Designing a nanobody against an Acidithiobacillus ferredoxin

The target is a ferredoxin family protein from Acidithiobacillus: MPHVITENCIMCRYGSCVDVCPVVCFHEGPNFMTIDPAECVDCGICVNACEANAIFPAAQLPPSLAHYQRLNEALSAVWPLVIEASGPLTDADAWNGAIGKLQHLVGRMNHSGG

The starting nanobody, numbered sequentially along its chain: QVQLQESGGGLVQAGGSLRLSCAASGQTFGINYMGWFRQAPGKEREFVALIILSTGKTYYADSVQGRFTISRDNAETTVYLQMNSLKPEDTAVYYCAAQQLLGYSRGRATRYWGQGTQVTVSS

All structures and outcomes here are computed predictions, untested by experiment.

Problem: What does Q99->D + R108->T do in the nanobody's CDR3 loop?

Solution: The pair is predicted to be very damaging, leaving no reliable docking position. Q99 hydrogen-bonds to the backbone of target V24, while R108 has no lasting contact. Aspartate is shorter and normally cannot donate a hydrogen bond, a possible cause, though the two substitutions are not separated.

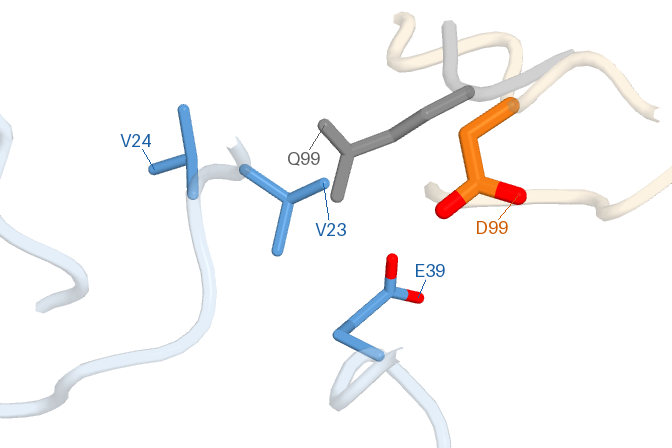
Q99->D near target V23, V24 and E39, with the old side chain gray, the new one orange and target residues blue. Only one of the repeated predictions is pictured each time, with dashes for its possible hydrogen bonds; the text goes by what most predictions agree on, which may be fewer bonds.

Problem: How does L50->V + R111->G, in CDR2 and CDR3, fare?

Solution: It comes out far behind in the prediction, with its placement uncertain. L50 rests against target P22 and V41, and R111 hydrogen-bonds to the backbone of target A38 and C40. Valine has less reach and glycine has no side chain, so both sets of contacts may suffer.

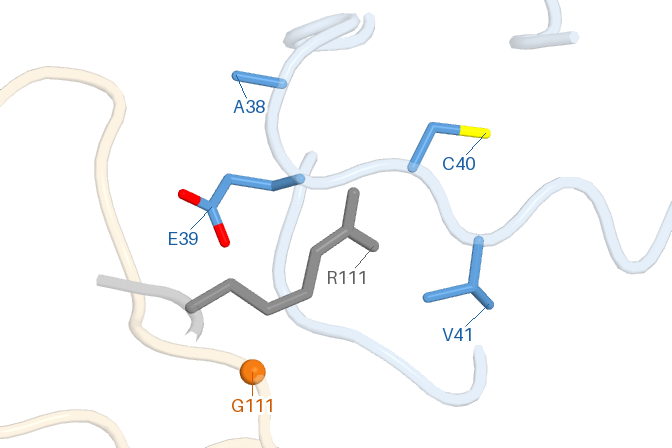
R111->G near target A38, E39, C40 and V41.

Problem: What if R111->G is paired with a CDR1 substitution, as Y33->M + R111->G?

Solution: Predicted binding is sharply reduced, and no convincing complex forms. Y33 lies against target V23 and V41. Flexible methionine may replace its flat ring poorly, but losing the arginine could matter just as much.

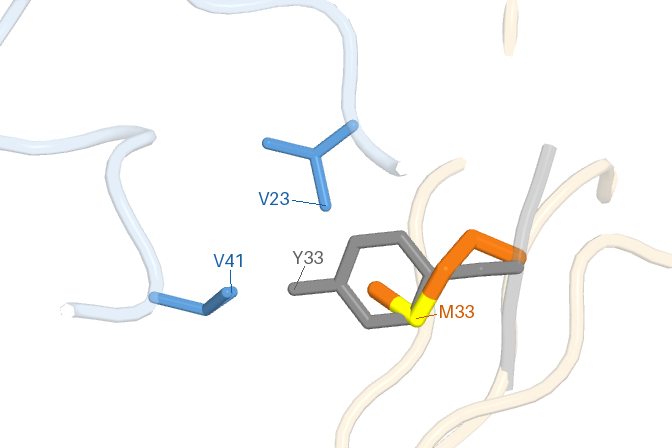
Y33->M overlaid on the earlier pose, near target V23 and V41.

Problem: What comes of Q99->E + L101->Y in CDR3?

Solution: This is expected to be a much weaker binder, without a settled pose. Both original residues contact target V24. Glutamate keeps glutamine's length but brings negative charge near target E39, and tyrosine may be too bulky for the leucine's place.

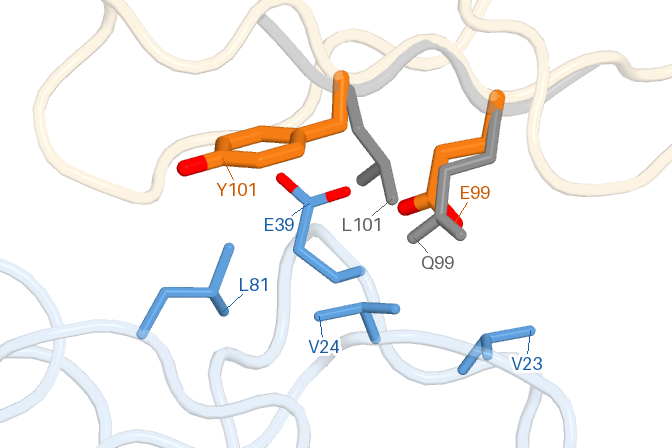
Q99->E + L101->Y overlaid on the earlier pose, near target V23, V24, E39 and L81.

Problem: How does Y59->F + Q99->N, in CDR2 and CDR3, compare?

Solution: It is predicted to weaken binding greatly, and the docking becomes unclear. Y59 leans on target P22 and I45, and phenylalanine keeps its ring but drops the hydroxyl. Asparagine keeps Q99's amide but may fall short of the target V24 backbone. Either could be responsible.

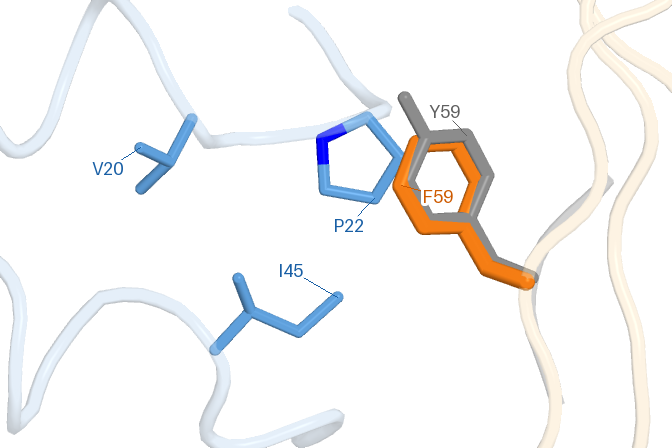
Y59->F overlaid on the earlier pose, near target V20, P22 and I45.

Problem: What does L101->V do alone?

Solution: Predicted binding is improved, making this the best design so far. L101 touches target V24, while V101 touches both V24 and I83. Binder Q99 also settles against V24, although binder F47 and Y104 lose their packing with target C43 and I83, respectively. The compact, branched valine may let CDR3 sit more snugly on this nonpolar patch.

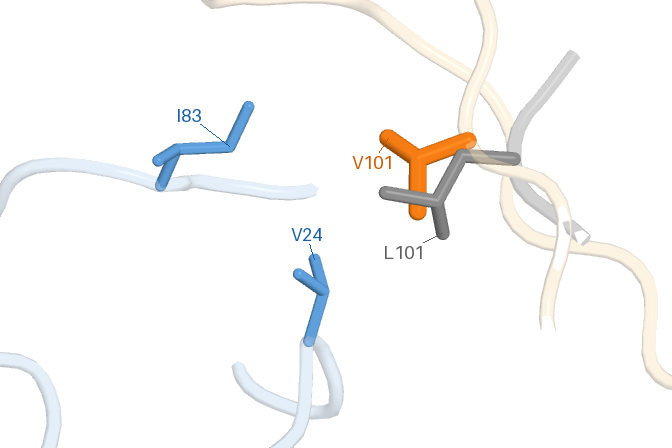
L101->V near target V24 and I83.

Problem: With V101 in place, what is the effect of L50->V?

Solution: The substitution is predicted to be very damaging, and the nanobody has no dependable pose. L50 contacts target V41 in the best design so far, and valine may be too short to fill that space. This substitution could by itself account for the second round's result.

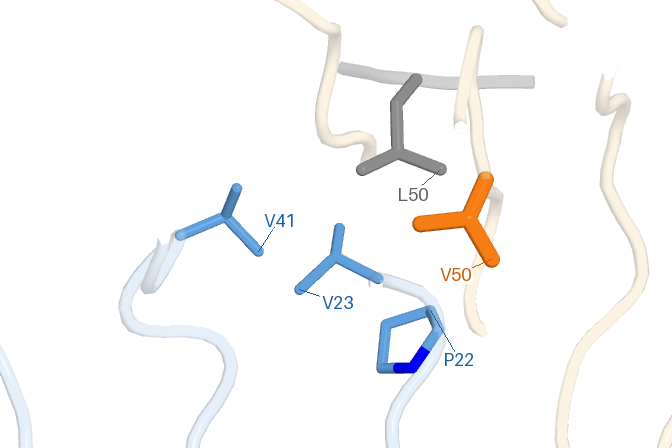
L50->V near target P22, V23 and V41.

Problem: What happens with R111->K?

Solution: Lysine comes out ahead in the prediction and is carried forward. Like arginine, it hydrogen-bonds to the backbone of target A38 and lies along E39, but it adds a salt bridge to E39. Binder R106 also gains a salt bridge to target E28, contact with V82 and a hydrogen bond to S86. Better charge pairing plausibly contributes.

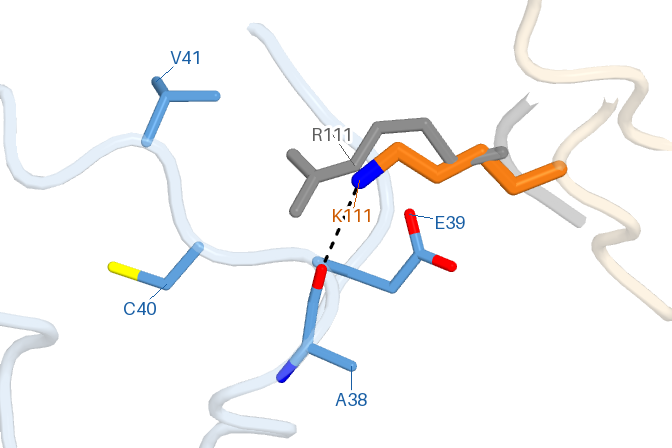
R111->K near target A38, E39, C40 and V41.

Problem: How does L50->R + Q99->D fare on the updated design?

Solution: Predicted binding is greatly reduced, with no trustworthy arrangement of the chains. Arginine puts a charge where L50 meets nonpolar target V41. Q99 now hydrogen-bonds to target E39 as well as the V24 backbone, and aspartate could repel E39.

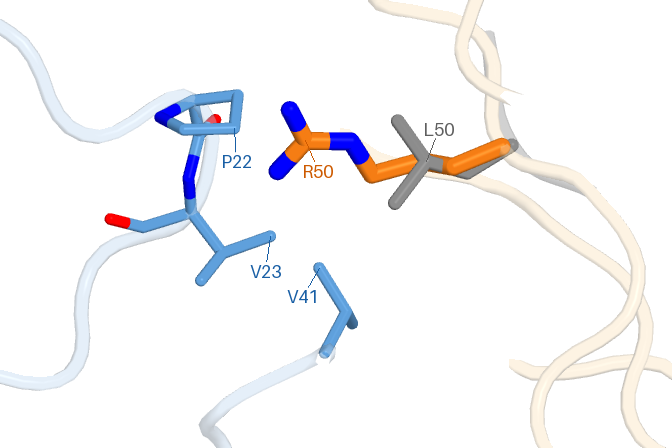
L50->R overlaid on the earlier pose, near target P22, V23 and V41.

Problem: What does S105->E do in CDR3?

Solution: It comes out behind in the prediction. The backbone of S105 hydrogen-bonds to that of target I83 and E84, whereas E105 only grazes L81. Binder R106 also loses its contacts with target E28, V82 and S86. A negative charge near E84 may displace this stretch of loop.

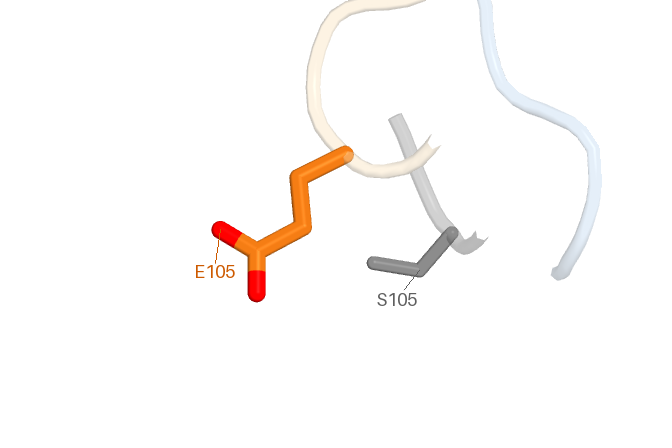
S105->E, with the old binder overlaid on the new pose and no target residue close enough to draw.

Problem: What about L50->G + Y59->N, both in CDR2?

Solution: This is expected to be a far weaker binder, and its docking is unresolved. Glycine removes the side chain facing target V41, and small, polar asparagine replaces the ring against P22 and I45. Together they probably strip away too much nonpolar surface.

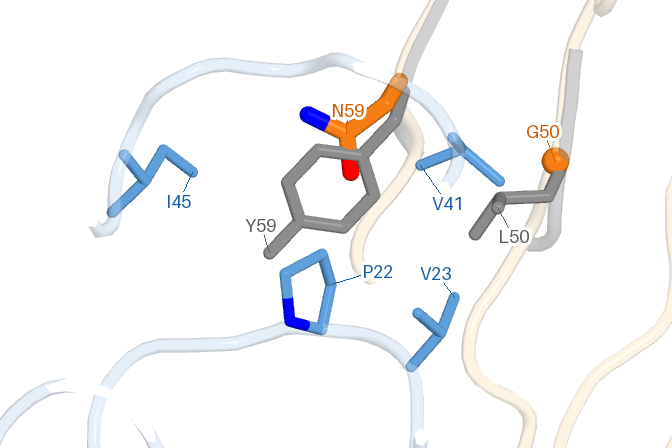
L50->G + Y59->N overlaid on the earlier pose, near target P22, V23, V41 and I45.

Problem: What follows from I52->S + S105->E, in CDR2 and CDR3?

Solution: The pair falls far behind in the prediction. I52 touches target P22, but serine makes no lasting contact, and binder N32 loses its hydrogen bond to the P22 backbone. E105 again only brushes target L81. Since S105->E alone costs less, the isoleucine seems to matter.

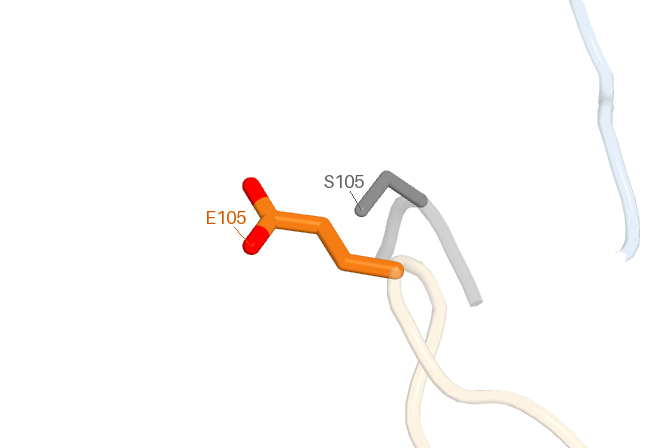
S105->E in this pair, with the old binder overlaid on the new pose and no target residue within drawing range.

Problem: How does Y104->E + A109->M in CDR3 compare?

Solution: It is predicted to be advantageous and becomes the best design so far. Position 104 skims target I83 and E84 both before and after. A109 hardly reaches target L81, whereas M109 lies against E39, though binder K111 loses its hydrogen bond to the target A38 backbone. Methionine's longer chain may add useful contact, but neither substitution is tried alone.

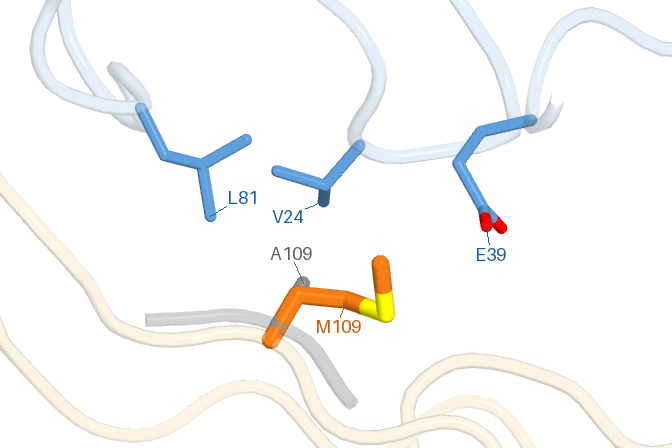
A109->M near target V24, E39 and L81.

Problem: What is the effect of Y33->N?

Solution: It is predicted to weaken binding severely, leaving the pose in doubt. Y33 covers target V23, and a small polar amide is probably a poor substitute for an aromatic ring against valine.

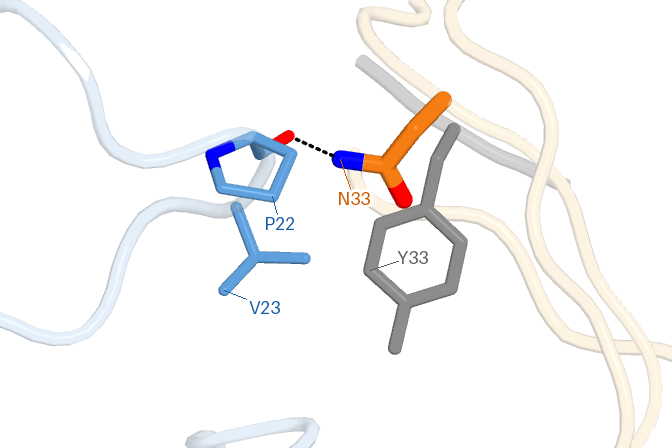
Y33->N near target P22 and V23.

Problem: And Y33->T + S105->N?

Solution: Predicted binding drops steeply, and no clear complex emerges. Threonine offers target V23 much less surface than tyrosine does. Asparagine might also disturb the backbone pairing of S105 with target I83 and E84, but the previous round suggests that losing the ring could be enough.

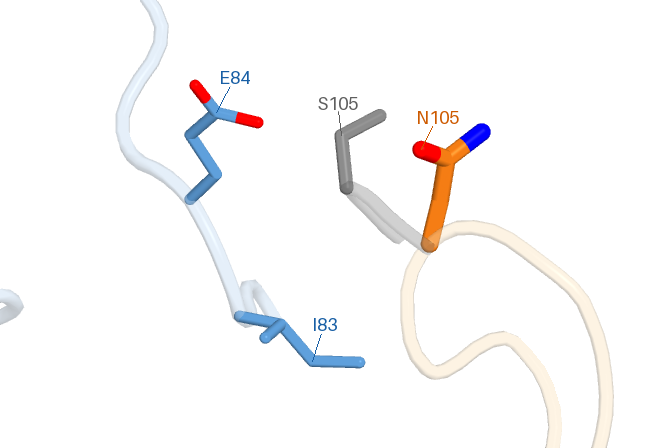
S105->N overlaid on the earlier pose, near target I83 and E84.

Problem: What does Y59->K + V101->I do?

Solution: It lands far behind in the prediction, with no well-defined docking. Lysine swaps the ring against target P22 and I45 for a charged, flexible chain. Isoleucine adds a carbon where V101 meets target V24 and I83, and might crowd them. Their separate effects are unknown.

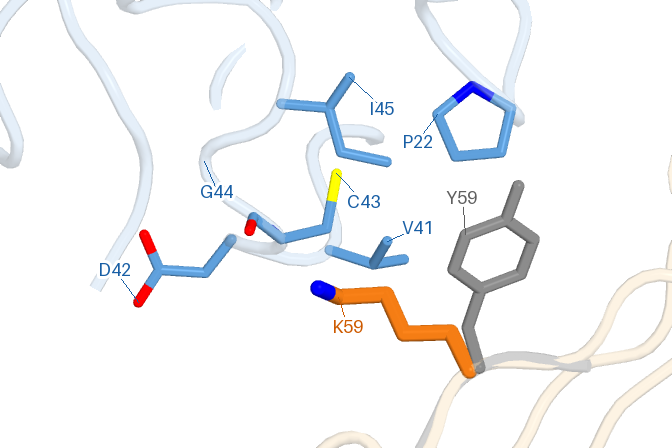
Y59->K overlaid on the earlier pose, near target P22, V41 and I45.

Problem: How does N32->H + G107->L, in CDR1 and CDR3, fare?

Solution: The pair is predicted to strengthen binding and is kept. H32 retains asparagine's hydrogen bond to the target P22 backbone and adds contact with V23 and V24. L107 trades glycine's backbone hydrogen bond with target L81 for nonpolar contact with L81, V82 and I83. Binder Q99 regains its hydrogen bond to target E39, while binder V101 leaves target I83 and binder S105 loses its backbone pairing. The added packing, from either or both substitutions, seems to outweigh those losses.

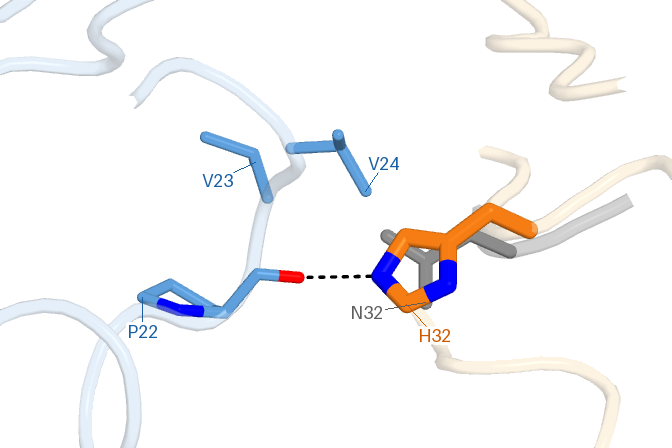
N32->H near target P22, V23 and V24.

Problem: What comes of Y59->R + L107->Q?

Solution: The pair is predicted to be very damaging, and the nanobody's position becomes uncertain. Charged arginine replaces the ring on target P22 and I45, and polar glutamine replaces the leucine on L81, V82 and I83. Both probably suit these greasy surfaces less well.

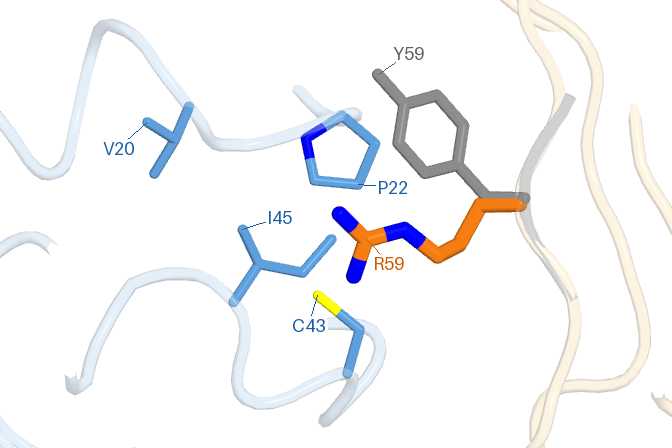
Y59->R overlaid on the earlier pose, near target V20, P22, C43 and I45.

The best design overall carries N32->H + L101->V + Y104->E + G107->L + A109->M + R111->K. It has a confidently modelled interface and is expected to be a much stronger binder than the start.

Its sequence is: QVQLQESGGGLVQAGGSLRLSCAASGQTFGIHYMGWFRQAPGKEREFVALIILSTGKTYYADSVQGRFTISRDNAETTVYLQMNSLKPEDTAVYYCAAQQVLGESRLRMTKYWGQGTQVTVSS

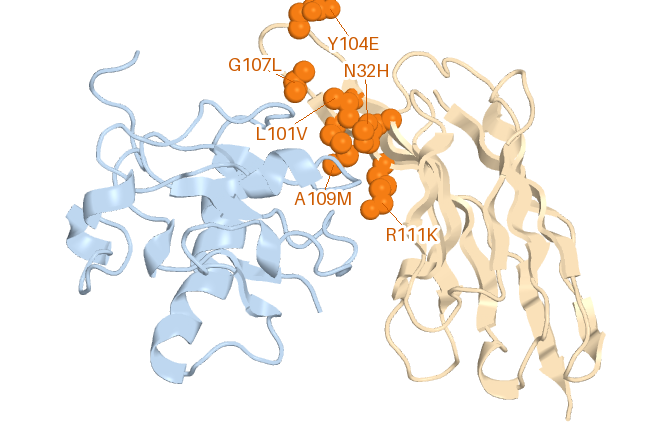
The final complex, with the target pale blue, the binder pale orange and side chains that differ from the start as orange spheres.

The predictions favor a binder that covers this target's nonpolar loop residues. Around target P22, V23, V24 and I45, that means rings at binder H32, Y33 and Y59, with branched hydrophobic side chains at I52 and V101. Target V41 is met by the binder's framework F37 and F47, and binder L50 is worth keeping even though it is not among the final contacts. Binder L107 covers target L81, V82 and I83.

The polar contacts center on target E39, where the predictions favor a salt bridge from binder K111, packing from M109 and a hydrogen bond from Q99, which also reaches the target V24 backbone.

They disfavor valine at binder position 50, a small polar residue at 33 or 52, and glutamate at 105. Every variant that replaces Q99 or Y59, or puts glycine at 111, also falls far behind in the prediction, but always alongside another substitution, so those cautions are less certain.